Swapping residues in a minibinder against co-chaperonin GroES

Target, co-chaperonin GroES: MSFRPLHDRILVRRVDSEEKTKGGIIIPDTAKEKPQEGEVIAVGPGARNDAGQIQPLDVKVGDRILFGKWSGTEIKINGEDLLIMKESDVMGVIEARVAEKIAA

Starting binder: SQDEQITEIMNYKSLRAEAWRRALRRLARLRAQPGGSPQQQQEIAEEEALIAALEAENARLNAQLKRMIMRAIAQNQ

Modelled complex:
Amino acid sequence: MSFRPLHDRILVRRVDSEEKTKGGIIIPDTAKEKPQEGEVIAVGPGARNDAGQIQPLDVKVGDRILFGKWSGTEIKINGEDLLIMKESDVMGVIEARVAEKIAA
Amino acid sequence: SQDEQITEIMNYKSLRAEAWRRALRRLARLRAQPGGSPQQQQEIAEEEALIAALEAENARLNAQLKRMIMRAIAQNQ
């Protein structure tokens, strides 16, 4: 099965984060917006503006992104839990370390 | 169409997430105020209730979107 998002939607695979809720204790209000990380699996072509022009996404497949904890909707594709969200839910793209490989 | 309904719900969810974030920042400002007056305490309680309602709404919207999207996927398979 393949899935291609429409409009300004993106499909994201959540990346495990060391940040987690400890024992279910209530998190301070500002911490509730702690960012989550994910990898972009698929992107839509872009949304149409009022003039009918396609507004292409700035996010591309393979990008590592940050998004809000409450962003996105969990769906299941081929047994894998993935997130569908709008590009506007993305807080930023984590830049890959282009020169970083294994130092030795 | 069903795709238009999914788009409308996703757009609405995004607007409500913005409202949720604004409420969190207002609550932080209220709690940072010295004094702890009865009026401040009432505003804090009201903001806490709004945040809880927005969180519950977000959960319901996510469940609805999941059902609609998964149904659409199944229909195209």

All structures and binding outcomes here are computer predictions, not measurements.

In the binder's first helix, K13 hydrogen-bonds to the backbone of target G72. In its second, E55 forms a salt bridge with target K32 and rests against target W70. Is the interaction likely to be reinforced by K13I and E55I together?

Result: No, likely undermined. The model cannot place this mutant on the target with confidence. Isoleucine can form neither polar link, which may explain the setback, but the two swaps cannot be judged separately. The starting design remains the parent, the best design so far.

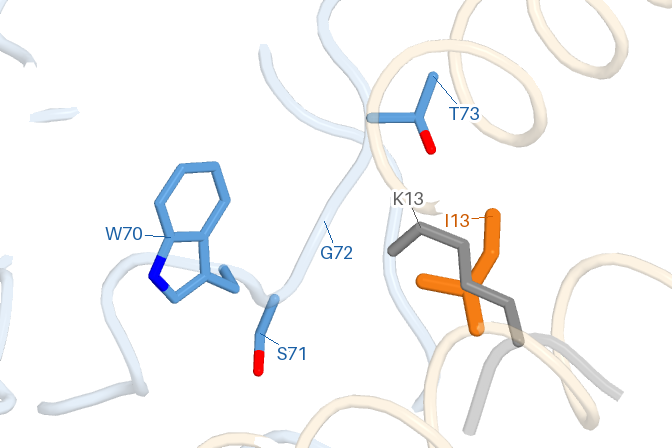
K13I near target W70, S71, G72 and T73, with the old side chain gray, the new one orange and target residues blue. These views use one predicted model apiece and draw its polar contacts as dashes; some don't hold up in repeat predictions, and the text doesn't count them.

Binder K66, in the second helix, only grazes target T73, E74 and I75. Is predicted binding enhanced by K66R?

Result: No, essentially unaltered. Arginine brushes the same residues just as lightly, so one long, positive side chain seems to stand in for another. The swap is not kept.

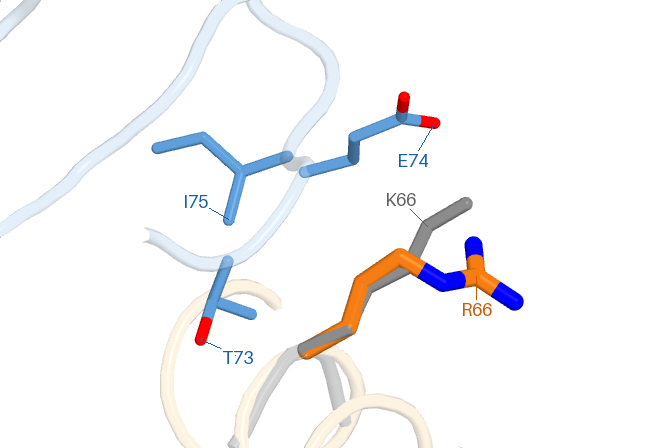
K66R beside target T73, E74 and I75.

A turn earlier, binder N62 hydrogen-bonds to target T73. Is N62Y predicted to give a stronger binder, a weaker binder or no change?

Result: A predicted weaker binder, with no reliable docking position. A bulky ring may be a poor substitute for the compact amide at this spot. N62 stays.

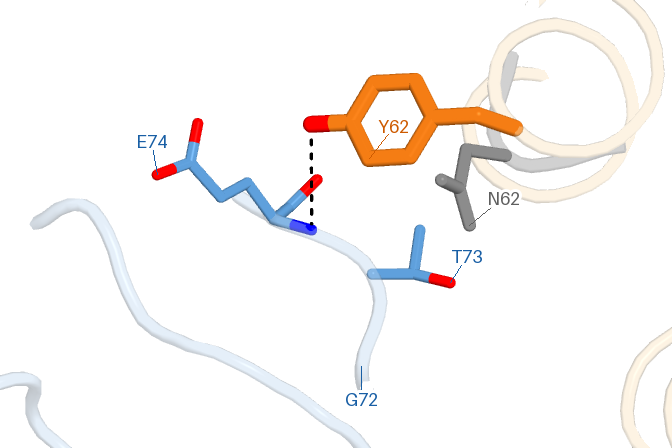
N62Y with target G72, T73 and E74.

Binder L65, in the second helix, lies against target T73. Does L65N help or hurt predicted binding?

Result: It hurts, and the modelled complex becomes uncertain. Asparagine is similar in size to leucine but polar, so it probably loses a useful nonpolar contact with the threonine. The parent is unchanged.

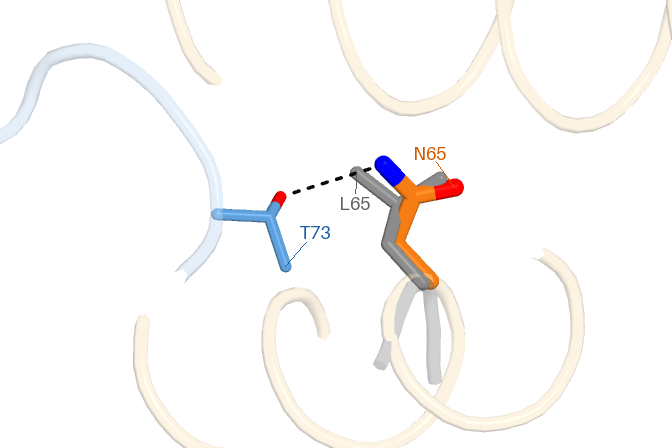
L65N next to target T73.

Binder N58, also in the second helix, rests on target W70. Is N58L likely to make the binder stickier?

Result: Yes, likely stickier. Leucine keeps the contact with W70, and its hydrocarbon surface plausibly suits the indole ring better than an amide does. Elsewhere, binder W20 gains a contact with target K69, and binder R25 forms a salt bridge with target E33. This mutant becomes the parent.

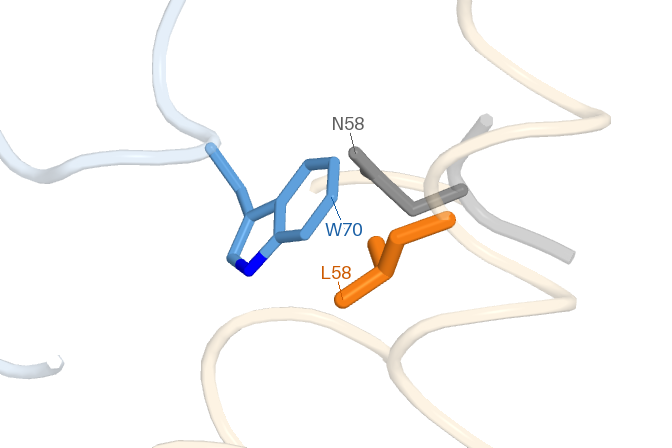
N58L against target W70.

In the first helix, binder M10 nestles against target R9, M85 and K86, while binder L24 touches target K32 and E33. Are M10F and L24R together tolerated without loss of predicted affinity?

Result: No, predicted affinity drops. F10 touches target R9, I84 and K86 but not M85, and R24 only skims K32 and E33. Binder W20 also loses target K32, and binder R25 loses its salt bridge. Either swap could be disturbing the fit, and neither is kept.

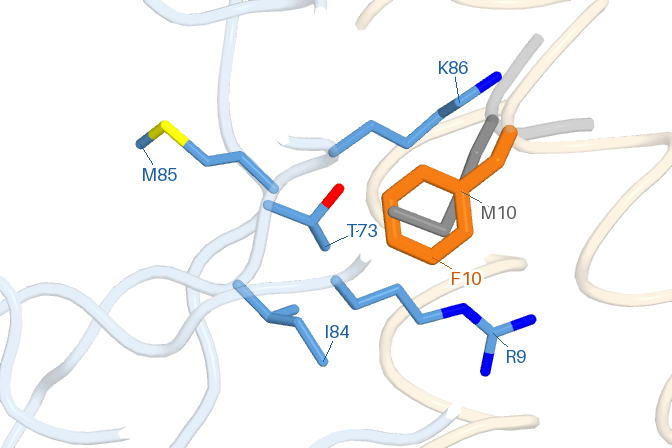
M10F among target R9, T73, I84, M85 and K86.

In the current parent, binder K66 makes only glancing contact with target T73 and E74. Is the interaction likely to be reinforced by K66I?

Result: No, likely undermined. Isoleucine settles against T73, yet the closer contact brings no benefit. A long, positive side chain may suit the neighborhood of acidic target E74 better than a branched, nonpolar one. K66 stays.

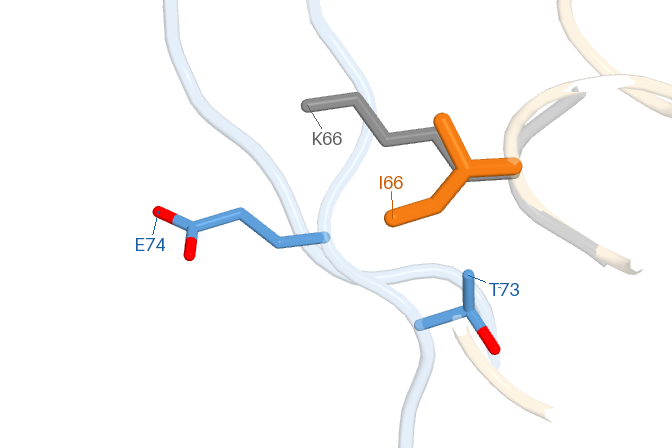
K66I beside target T73 and E74.

Binder N62 still hydrogen-bonds to target T73 in the parent carrying N58L. Is predicted binding enhanced by N62Y in this setting?

Result: No, diminished. This time the tyrosine is modelled against T73, with a hydrogen bond to the backbone of target E74. Binder K66 and I69 gain contact with T73, and I69 with target I84, but binder K13 loses a hydrogen bond to T73. The ring may disrupt the polar bonding around that threonine at a cost the new contacts do not repay. The mutant is dropped.

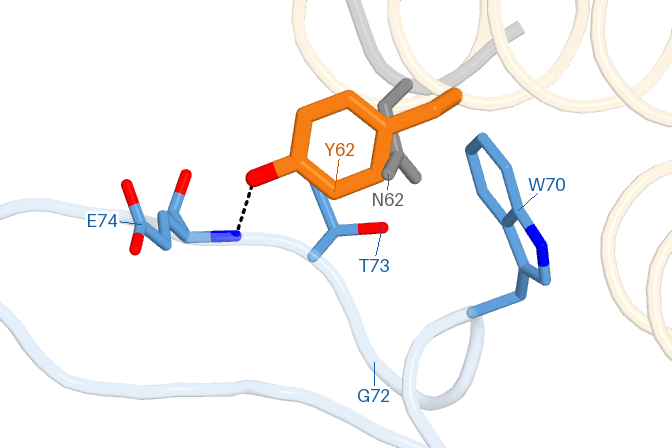
N62Y with target W70, G72, T73 and E74.

Toward the end of the second helix, binder M70 leans on target I75 and K76. Where do the predictions put M70S: stronger binder, weaker binder or no change?

Result: No appreciable predicted change. The short serine has no lasting contact with the target, which suggests that the methionine's contacts contribute little. The parent keeps M70.

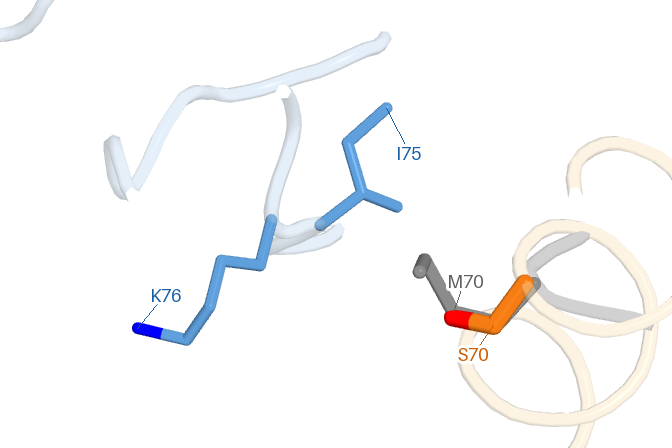
M70S near target I75 and K76.

Binder E55 pairs with the charge of target K32 and touches target W70. Does E55Y help or hurt predicted binding?

Result: Neither. Tyrosine gives up the salt bridge and lies against target K69 and W70. Binder W20 loses target K32, and binder R25 loses its link to target E33. The ring's contacts may offset these losses, or the lost links may matter little. The swap is not adopted.

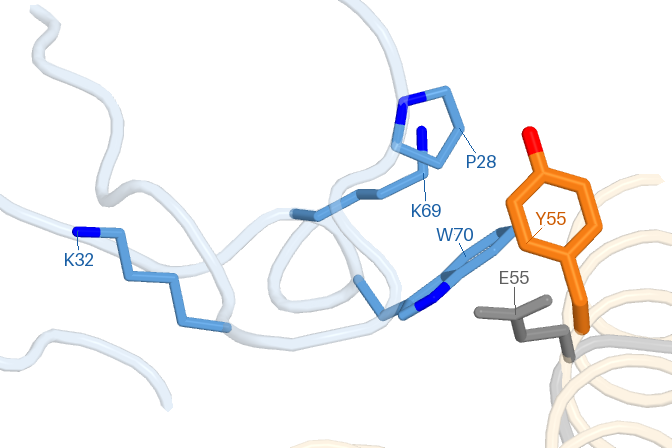
E55Y among target P28, K32, K69 and W70.

Binder M10 sits against target R9, M85 and K86. Is M10F on its own likely to make the binder stickier?

Result: No, likely less sticky. Phenylalanine touches target I84 and K86 but loses R9 and M85. A flexible methionine probably follows this surface better than a rigid ring can. M10F could therefore account for the earlier paired loss, though L24R remains untested alone. M10 stays.

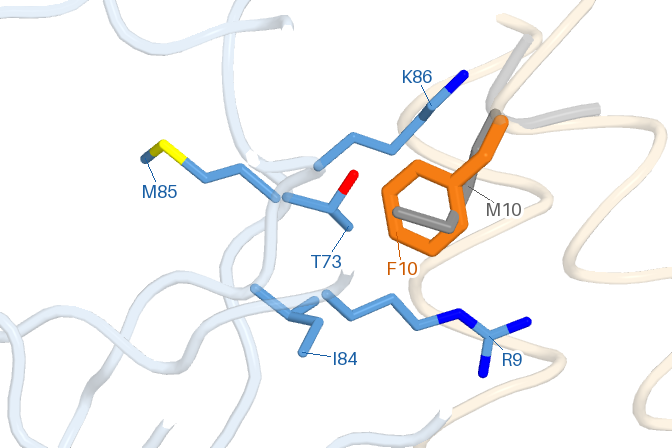
M10F with target R9, T73, I84, M85 and K86.

In the second helix, binder Q39 makes no consistent contact with the target, and binder K66 grazes target T73 and E74. Are Q39R and K66R together tolerated without loss of predicted affinity?

Result: Yes, and predicted affinity even improves. R66 hydrogen-bonds to the backbone of target E74, binder Q77 gains contact with target M1, and R39 still has no steady partner. The new bond is a tempting explanation, but K66R alone was neutral in the starting design, so neither swap can be given the credit. Both pass into the new parent.

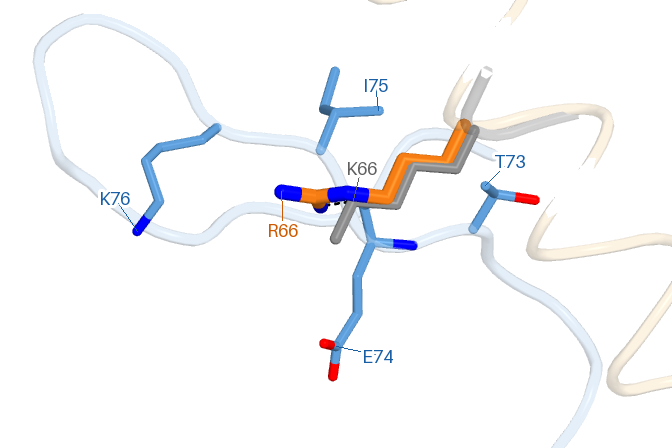
K66R beside target T73, E74, I75 and K76.

Near the binder's C-terminus, I73 contacts target M1 and F3. Is the interaction likely to be reinforced by I73F?

Result: No, likely left as is. Phenylalanine keeps both partners and reaches target I77. Binder I69 trades target I75 for F3, and binder R25 comes to rest against target E33. This nonpolar patch seems to accept either hydrophobic side chain about equally. I73 stays.

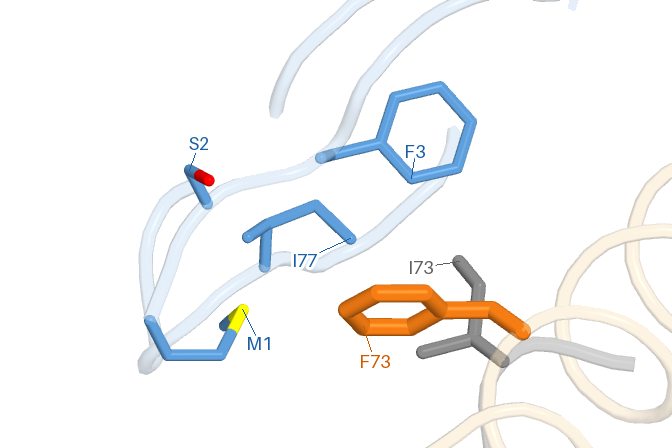
I73F near target M1, S2, F3 and I77.

Binder E55 retains its salt bridge to target K32 and its contact with target W70. Is predicted binding enhanced by E55N?

Result: Yes, enhanced. Asparagine both touches W70 and hydrogen-bonds to it. Binder L24 shifts from target K32 to A31, and binder N62 gains a hydrogen bond to the backbone of target G72. The salt bridges from binder positions 55 and 25 disappear, as does binder W20's contact with K32. A small, neutral amide may allow a better fit around W70, which would explain why it gains where tyrosine only broke even. This mutant becomes the parent.

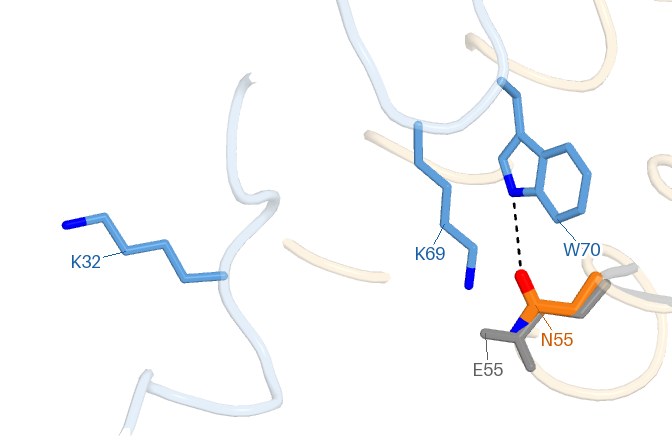
E55N with target K32, K69 and W70.

Late in the first helix, binder R31 hydrogen-bonds to target T30. Is R31T expected to be a stronger binder, a weaker binder or no different?

Result: No real change is predicted. Threonine makes no persistent contact with the target. The arginine's bond is probably worth little, as is common for exposed hydrogen bonds that compete with water. R31 stays.

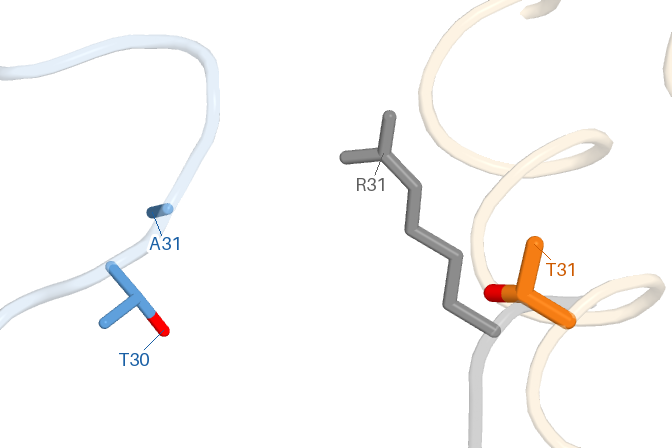
R31T near target T30 and A31.

Binder K13 now hydrogen-bonds to the backbone of target W70 and G72, and to target T73, which binder L65 also touches. Do K13R and L65F together help or hurt predicted binding?

Result: They hurt badly. R13 keeps the bond to T73 and forms a salt bridge with target D89, but it loses the backbone bonds and merely rests on G72. F65 touches target T73 and I84, and binder N62 gains contact with W70. The lost bonds are a possible cause, although this mutant cannot separate the two swaps. Both are discarded.

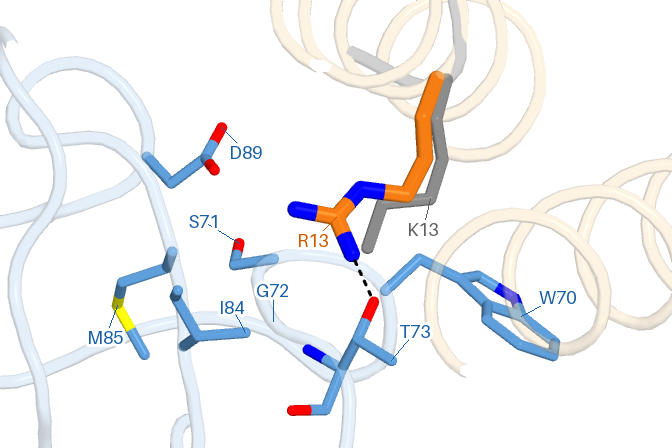
K13R among target W70, S71, G72, T73, I84, M85 and D89.

Binder I73 lies against nonpolar target M1 and F3. Is I73E likely to make the binder stickier?

Result: No, likely less sticky. Glutamate touches target F3 and I77 but loses M1, and binder R66 loses its bond to the backbone of target E74. A charge is probably costly on a patch that accepts isoleucine and phenylalanine. The parent is unchanged.

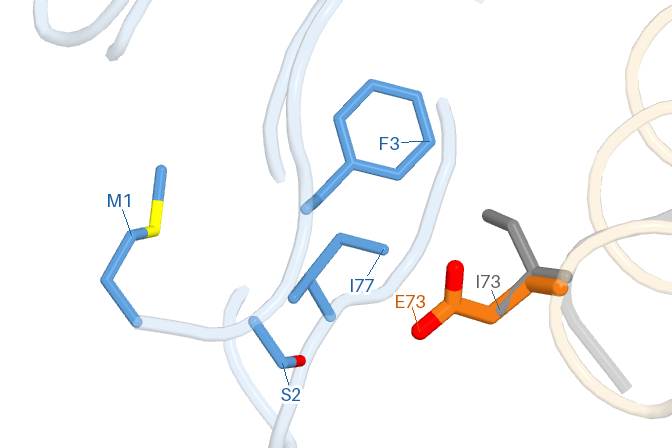
I73E near target M1, S2, F3 and I77.

Binder K13 donates hydrogen bonds to target T73 and to the backbone of target W70 and G72. Is K13R alone tolerated without loss of predicted affinity?

Result: No, predicted affinity falls sharply. Arginine keeps the bonds to W70 and T73 and adds a salt bridge with target D89, but it touches G72 without bonding to it. Lysine's compact tip likely fits this loop in a way the broad, flat guanidinium group cannot, despite their shared charge. K13R thus does great damage even without L65F, and K13 stays.

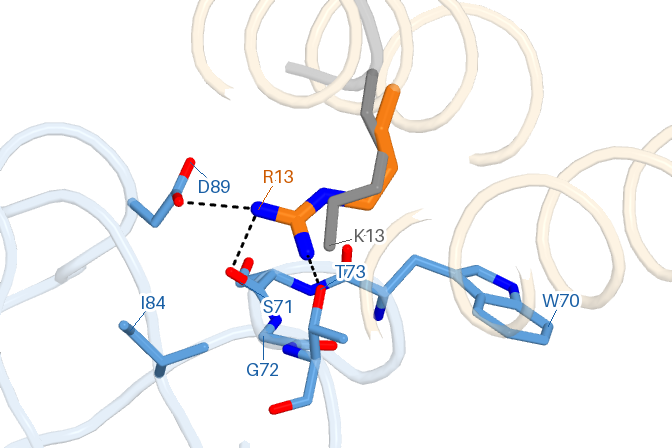
K13R with target W70, S71, G72, T73, I84 and D89.

The best design carries Q39R, E55N, N58L and K66R. It has a confidently modelled interface and is predicted to bind far better than the starting design.

Final binder: SQDEQITEIMNYKSLRAEAWRRALRRLARLRAQPGGSPRQQQEIAEEEALIAALNAELARLNAQLRRMIMRAIAQNQ

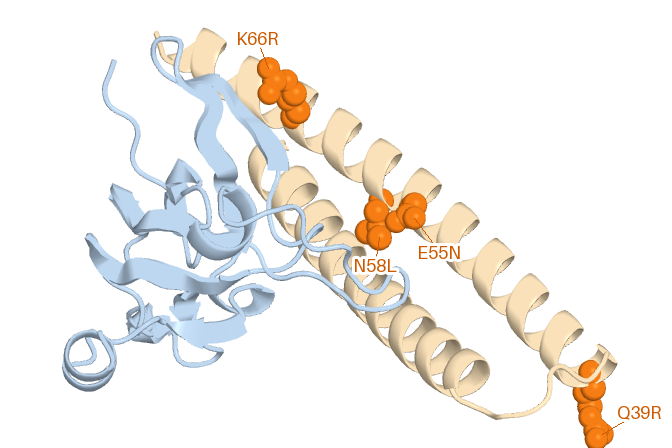
The final complex, with the target pale blue, the binder pale orange and side chains that differ from the start as orange spheres.

The predictions favor a binder fitted closely around target W70, G72 and T73. They prefer lysine at binder position 13, bonded to that stretch, and asparagine at 62 and leucine at 65 against T73. Target W70 is best met by leucine at 58 and asparagine at 55, with binder W20 alongside. Flexible methionine suits position 10, against target R9, M85 and K86. Nearby, binder D3, T7 and N11 make polar links to target H7, R9 and K86, though no swap tests their value.

Farther along, the predictions favor a long, positive side chain at binder position 66 near target E74, with arginine adopted only alongside Q39R, and a hydrophobic one at 73 against target M1 and F3. Binder positions 31 and 70 appear forgiving, and the salt bridge to target K32 is dispensable. The binder swaps they discourage are arginine at 13 above all, then aromatic rings at 10 or 62, asparagine at 65, isoleucine at 66 and a negative charge at 73.